Sequence edits at the interface between a nanobody and a DUF596 protein

A tryptophan on a β-strand, next to helices rich in phenylalanine, was the most distinctive residue of the site studied on a DUF596 domain-containing protein from Gammaproteobacteria. All structures and outcomes described here came from computation, and no affinity was measured.

The target sequence was: MHPAEFSFADRREIFFWALTRLLKEGRIKLAKHGKFLEGSVDEQVERFRQAFPKTEEEMEDGIWFFDESCPGGAVWVLEDGSLEWT

The starting binder, a 124-residue nanobody, was: QVQLQQSGGGLVQAGGSLRLSCAASGRTYSIIAVGWFRQAPGKEREFVGGILLLGGKTTYADSVRGRFTISRDDAKATVYLQMNSLKPEDTAVYYCATGLLPFISTHPEVYDIWGQGTQVTVSS

Modelled complex:
Amino acid sequence: MHPAEFSFADRREIFFWALTRLLKEGRIKLAKHGKFLEGSVDEQVERFRQAFPKTEEEMEDGIWFFDESCPGGAVWVLEDGSLEWT
Amino acid sequence: QVQLQQSGGGLVQAGGSLRLSCAASGRTYSIIAVGWFRQAPGKEREFVGGILLLGGKTTYADSVRGRFTISRDDAKATVYLQMNSLKPEDTAVYYCATGLLPFISTHPEVYDIWGQGTQVTVSS
Repeated sequence: MHPAEFSFADRREIFFWALTRLLKEGRIKLAKHGKFLEGSVDEQVERFRQAFPKTEEEMEDGIWFFDESCPGGAVWVLEDGSLEWT
Repeated sequence: QVQLQQSGGGLVQAGGSLRLSCAASGRTYSIIAVGWFRQAPGKEREFVGGILLLGGKTTYADSVRGRFTISRDDAKATVYLQMNSLKPEDTAVYYCATGLLPFISTHPEVYDIWGQGTQVTVSS
């Protein structure tokens, strides 16, 4: 593993790991079209894994996060209990 | 495990430009989101912008949109904040930050790893 390089695939796995941890800890929720996603944390992360682009080019400089194939967007649950809708 | 070293900054006249650097060392493969914050004297630390390294999506605070640009150099494990059309109101200590976050947040509490800060002073 090169210290100065970081592959797209490696970052994808860190993303899934981080998402799983934060969802289980209640620090983040996922929502789409104004509604929180249903299902267990593992089911929600699996939907992200199945839908997530395999290459960085397919992310279209981050536009994919707005695409209909993206399962949801982040809602941060802050320390005071308030929500940050992205 | 991850350290952020900032560079750049300084004194510049209104209308000028500066580029700040945020170089990561250590377990750089674990960084997937980087935020930029700033703190003026007597004020709370406020969000400037951020980049999600997975795909390159950038987000900016309204006060800097169109003037500031975030970019990256993966080979150097470095994120940049290019600041153009600077105003006296941009005077602040600028911080880069990261943590275990799959998405950018505008709230500093979400970030656990912070750079040391870089002073930017914009004279009128």

Residues were numbered sequentially along each chain, without an antibody scheme. The binder's CDR1 and CDR2 lay against the target's helices and adjoining loops, while CDR3 reached from the helices to the strands bearing Trp76 and Glu84. Every edit was made in the binder, and each variant was compared with the parent sequence, meaning the best design up to that point.

The predicted effect on binding of phenylalanine in place of Pro102, with alanine in place of Val110, was strongly detrimental. In CDR3, the proline had nestled among the target's Phe15, Ala18, Leu19 and Leu22, and the valine had touched its Trp76. The variant could not be placed reliably, perhaps because the aromatic ring crowded a compact hydrophobic site.

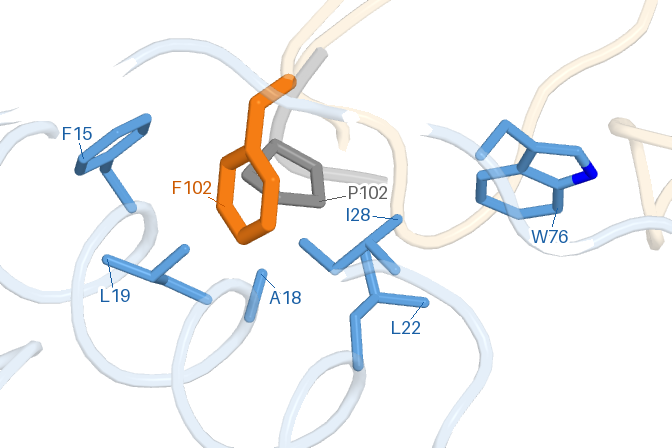
Phenylalanine in place of Pro102 near the target's Phe15, Ala18, Leu19 and Leu22, with the old side chain gray, the new one orange and target residues blue. Here and below, any dashes link polar atoms that lie close in one sampled model; the text counts only contacts that most of the models share.

For glutamate in place of Leu54, glutamine in place of Gly55 and isoleucine in place of Phe103, the computed verdict was a large loss. Leu54 of CDR2 had sat among the target's Phe8, Arg11, Arg12, Phe15 and Phe52, Gly55 had formed a backbone hydrogen bond with its Gly62, and Phe103 had met its Phe15, Phe65 and Ala74. No dependable complex emerged, and burying a carboxylate among aromatic rings was one possible cause.

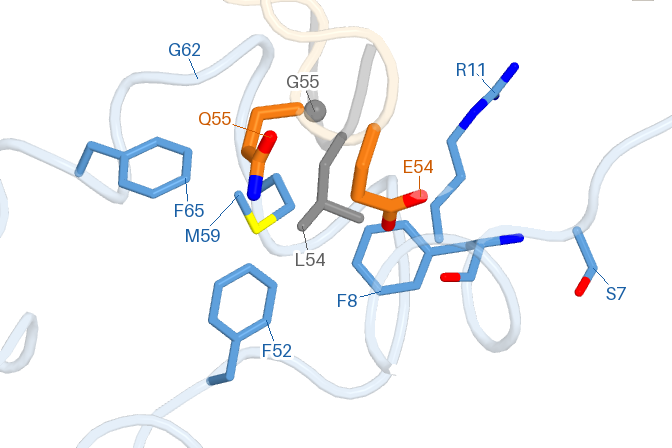
Glutamate in place of Leu54 and glutamine in place of Gly55, laid onto the parent's pose near the target's Phe8, Arg11 and Gly62.

Glutamine in place of Ser105, histidine in place of Glu109 and leucine in place of Val110 rendered the binder far less potent in the prediction. These CDR3 residues had covered the target's Trp76, Leu78 and Glu79, with hydrogen bonds to its Glu84 and the Glu79 backbone. The new binding mode was uncertain, and removing the acid next to Glu79 did not rescue the combination.

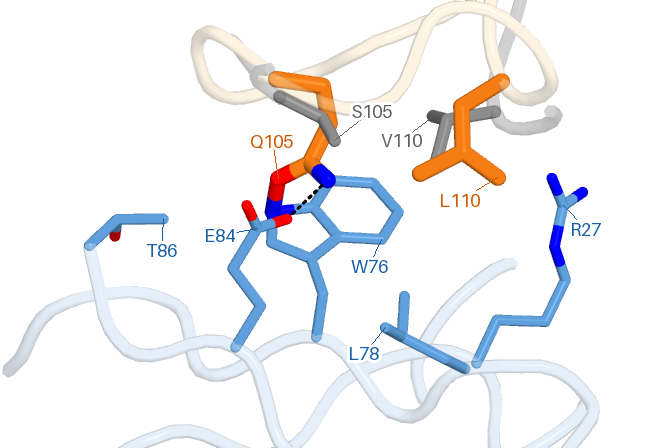
Glutamine in place of Ser105 and leucine in place of Val110 near the target's Trp76, Leu78 and Glu84.

Judged against the parent sequence, phenylalanine in place of Tyr29, serine in place of Leu53 and phenylalanine in place of Pro102 brought a large reduction in modelled binding. Tyr29 of CDR1 had rested on the target's Phe6, and Leu53 on its Arg11. The pose was again unresolved, casting suspicion on the recurring Phe102 without isolating it.

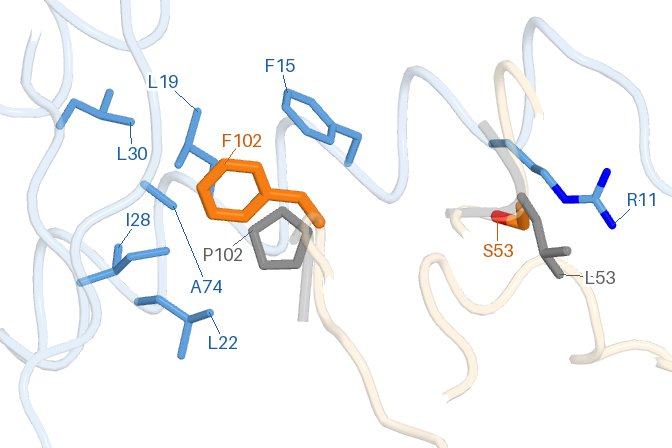
Phenylalanine in place of Pro102 and serine in place of Leu53, laid onto the parent's pose near the target's Arg11, Phe15 and Leu22.

The variant with tyrosine in place of Leu54 and glutamine in place of Thr106 sharply reduced predicted binding. Thr106 had engaged the target's Glu84 through both backbone and side chain. With no trustworthy structure, the loss could have reflected either disturbed hydrogen bonding there or excess bulk at position 54.

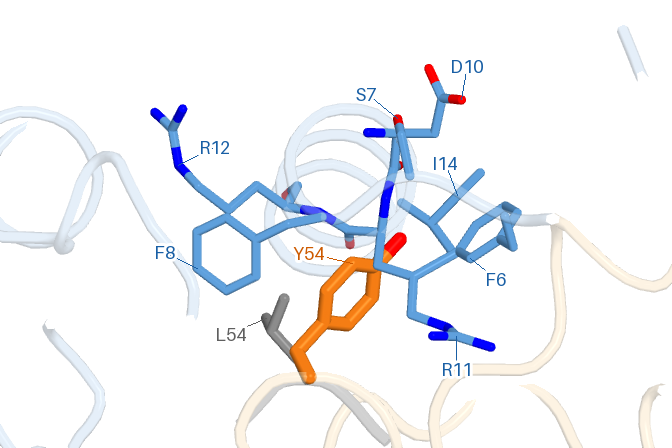
Tyrosine in place of Leu54, laid onto the parent's pose near the target's Phe8, Arg11 and Arg12.

Carrying tyrosine in place of Leu54, histidine in place of Gly55 and tryptophan in place of Lys57, the binder was expected to be far weaker than its parent. Lys57 had lain against the target's Gly62 and Phe66. The variant found no settled position, possibly because three rings overfilled this closely fitted stretch of CDR2.

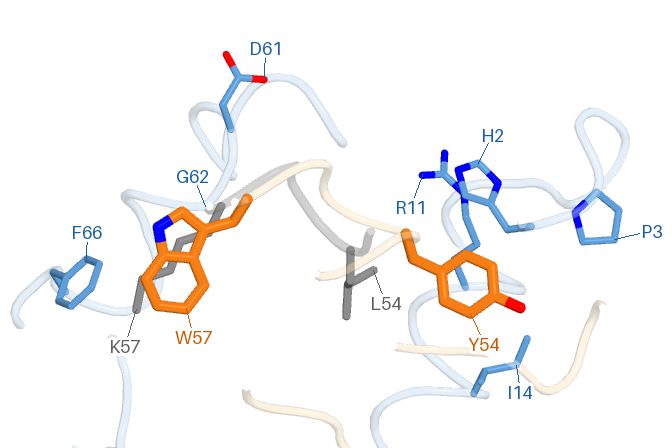
Tyrosine in place of Leu54 and tryptophan in place of Lys57 near the target's Arg11, Gly62 and Phe66.

The modelled effect of arginine in place of Gly55, threonine in place of Pro102 and histidine in place of Phe103 was very unfavorable. The complex was poorly defined. Both CDR3 edits put polar groups where nonpolar side chains had met the target's Phe15, which may have been costly, as may the loss of glycine's backbone freedom.

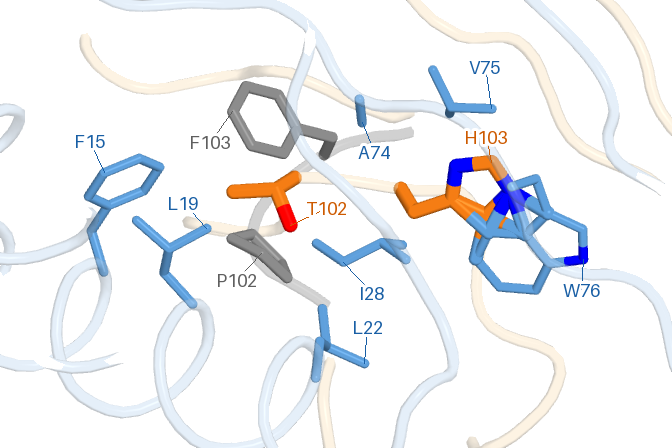
Threonine in place of Pro102 and histidine in place of Phe103 near the target's Phe15, Leu22 and Trp76.

Valine in place of Ser30 and phenylalanine in place of Ile31 drew a predicted verdict of loss. These CDR1 positions had only grazed the target, whereas the valine now met its Phe6, Arg11 and Ile14, and the phenylalanine its Met1. However, the binder's Leu100 left the target's Ala18, suggesting that peripheral packing came at the expense of the fit of CDR3.

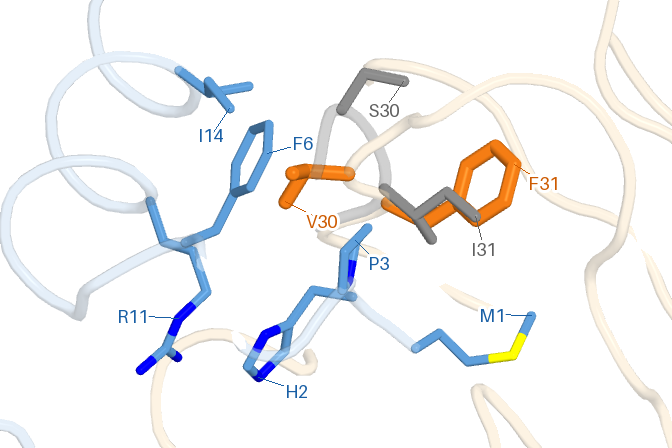
Valine in place of Ser30 and phenylalanine in place of Ile31 near the target's Met1, Phe6, Arg11 and Ile14.

Isoleucine in place of both Tyr29 and Leu54 made the binder more potent in the model. Ile29 still touched the target's Phe6, and Ile54 kept all of the leucine's partners, so the contacts did not explain the gain. Both edits were carried into the new parent sequence.

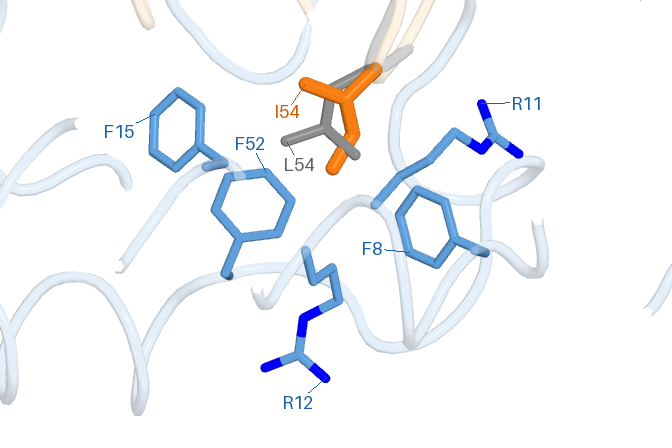
Isoleucine in place of Leu54 among the target's Phe8, Arg11, Arg12, Phe15 and Phe52.

Relative to this parent, the computed effect of tyrosine in place of Pro102 and isoleucine in place of Phe103 was a steep reduction in binding. No credible arrangement was obtained. Aromatic and small polar replacements of the proline had now fared alike, hinting that its compact, rigid ring suited the target's helix face, although it was never changed alone.

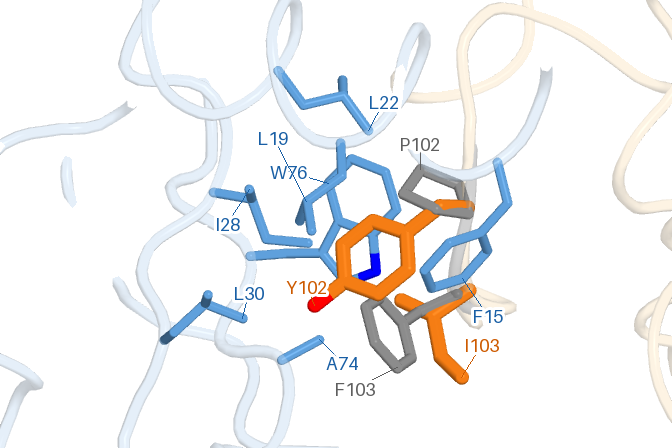
Tyrosine in place of Pro102 and isoleucine in place of Phe103 near the target's Phe15, Leu19, Leu22 and Ala74.

The variant with asparagine in place of Ile32, proline in place of Gly55 and valine in place of Leu100 greatly lowered expected binding. Ile32 had contacted the target's Ile14, and Leu100 had spanned its Trp17, Ala18, Arg21 and Leu22. The pose was indeterminate, but reduced hydrophobic coverage or proline's constrained backbone, which lacks an amide hydrogen, could have been responsible.

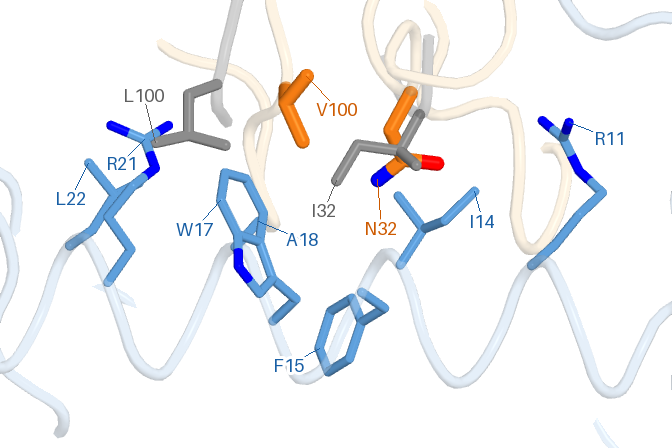
Valine in place of Leu100 and asparagine in place of Ile32 near the target's Ile14, Trp17, Ala18 and Arg21.

With threonine in place of Ile29 and lysine in place of Ile104, the binder was predicted to be much weaker. Thr29 still reached the target's Phe6, and Lys104 retained the backbone hydrogen bond to its Trp76. Elsewhere, the binder's Lys57 and Leu100 parted from the target's Gly62 and Leu22, respectively, though these small shifts hardly accounted for so large a drop.

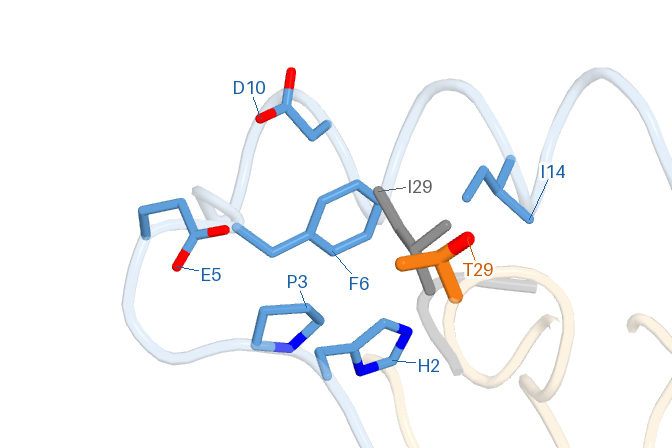
Threonine in place of Ile29 near the target's Phe6 and Ile14.

The computed effect of glycine in place of Ser105 and aspartate in place of Thr106 was severely detrimental. The edits removed both hydroxyls that had bonded to the target's Glu84 and introduced a like charge nearby. Lost hydrogen bonds and repulsion were plausible causes, although the modelled complex was too uncertain to confirm either.

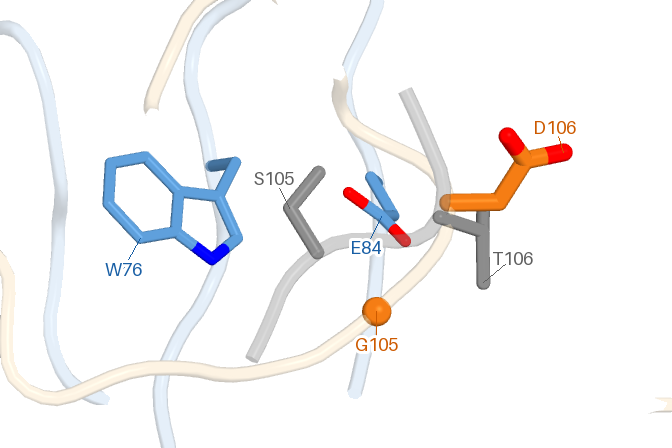
Glycine in place of Ser105 and aspartate in place of Thr106, laid onto the parent's pose near the target's Trp76 and Glu84.

For valine in place of Ile54, leucine in place of Gly56 and valine in place of Leu101, the predicted verdict was a gain. Val54 preserved the pocket contacts, and Leu56 met the target's Glu56, whereas the glycine had merely brushed its Asp61. Val101 largely withdrew from the target's Trp76, while the binder's Pro102 gained that contact and lost the target's Leu19. The backbone hydrogen bond to Trp76 passed from Ile104 to Phe103. Added packing or a reseated CDR3 may have helped, and all three edits entered the parent sequence.

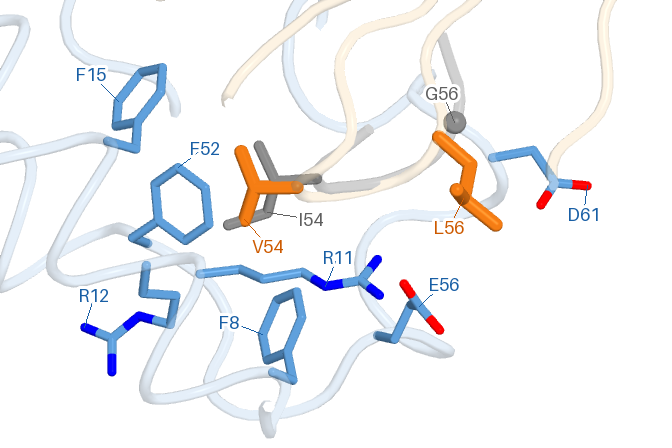
Valine in place of Ile54 and leucine in place of Gly56 near the target's Phe8, Phe15, Phe52 and Glu56.

Leucine in place of Val54 and tyrosine in place of Val110 rendered the binder far less potent by prediction. Leu54 had the same neighbors as the valine, while Tyr110 kept the target's Trp76, reached its Arg27 and hydrogen-bonded to the backbone of Arg27 and Val77. Although the binder's Val101 and Pro102 also gained contacts, its Leu100 lost the target's Ala18, Arg21 and Leu22. The larger ring may have levered CDR3 out of position.

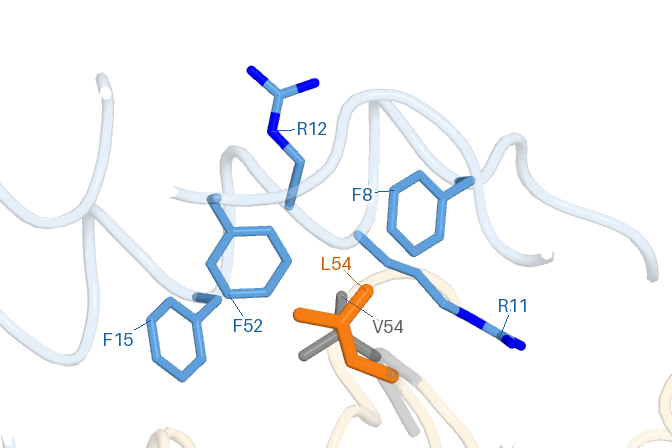
Leucine in place of Val54 among the target's Phe8, Arg11, Arg12, Phe15 and Phe52.

Against the parent sequence, lysine in place of Leu52, isoleucine in place of Val101 and threonine in place of Val110 caused a large fall in modelled binding. Leu52 and Val110 had rested on the target's Phe65 and Trp76, respectively. No clear binding geometry resulted, perhaps because charged or polar groups suited these aromatic surfaces poorly.

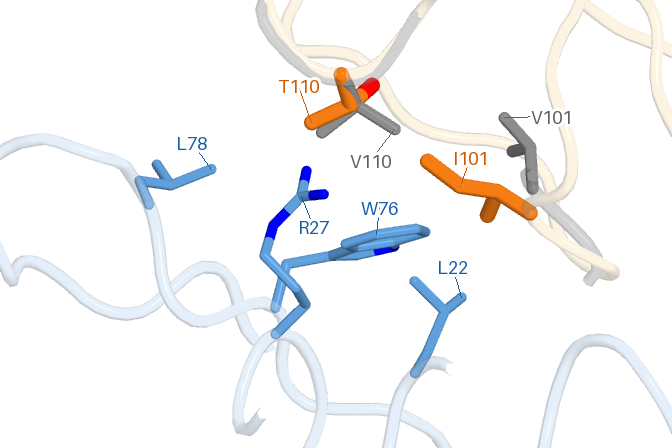
Threonine in place of Val110 and isoleucine in place of Val101, laid onto the parent's pose near the target's Leu22, Trp76 and Leu78.

The variant with phenylalanine in place of both Leu53 and Leu100, and leucine in place of Val101, reduced predicted binding. Phe53 pressed more closely on the target's Arg11, but Phe100 held only its Trp17 and Ala18, losing Arg21 and Leu22. Leu101 returned to the target's Trp76, while the binder's Pro102 traded Trp76 for Leu19 and Phe103 lost its backbone hydrogen bond. The earlier reseating of CDR3 thus appeared partly undone.

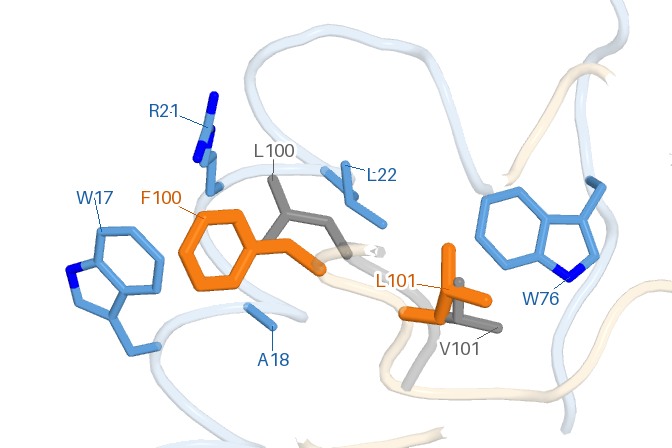
Phenylalanine in place of Leu100 and leucine in place of Val101 near the target's Trp17, Ala18, Arg21 and Trp76.

The best design overall carried isoleucine in place of Tyr29, valine in place of Leu54, leucine in place of Gly56 and valine in place of Leu101. It was predicted to bind far better than the starting nanobody, with a confidently modelled interface.

Its sequence was: QVQLQQSGGGLVQAGGSLRLSCAASGRTISIIAVGWFRQAPGKEREFVGGILLVGLKTTYADSVRGRFTISRDDAKATVYLQMNSLKPEDTAVYYCATGLVPFISTHPEVYDIWGQGTQVTVSS

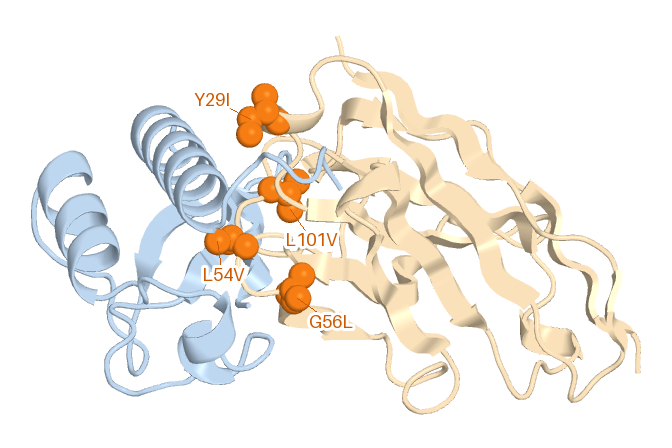
The whole final complex, with the target pale blue, the binder pale orange and side chains that differ from the start as orange spheres.

Although grouped edits left individual contributions uncertain, the predictions favored a compact aliphatic residue at binder position 54, in the pocket around the target's Phe8, Phe15 and Phe52, with Gly55 retained and leucine at 56. They favored Leu100, Pro102 and Phe103 against the target's Phe15 and its neighbors, valines at 101 and 110 beside its Trp76, and hydroxyls at 105 and 106 for its Glu84. Ile29, Ile32 and Leu52 covered outlying hydrophobic patches, while the framework's Arg72 and Asp74 formed salt bridges with the target's Glu56 and Arg11, respectively. The predictions disfavored aromatic bulk at binder positions 54, 100, 102 and 110, polar groups on the hydrophobic patches, an acid facing the target's Glu84, and extra contacts that came with a loosening of Leu100 from the target's helix.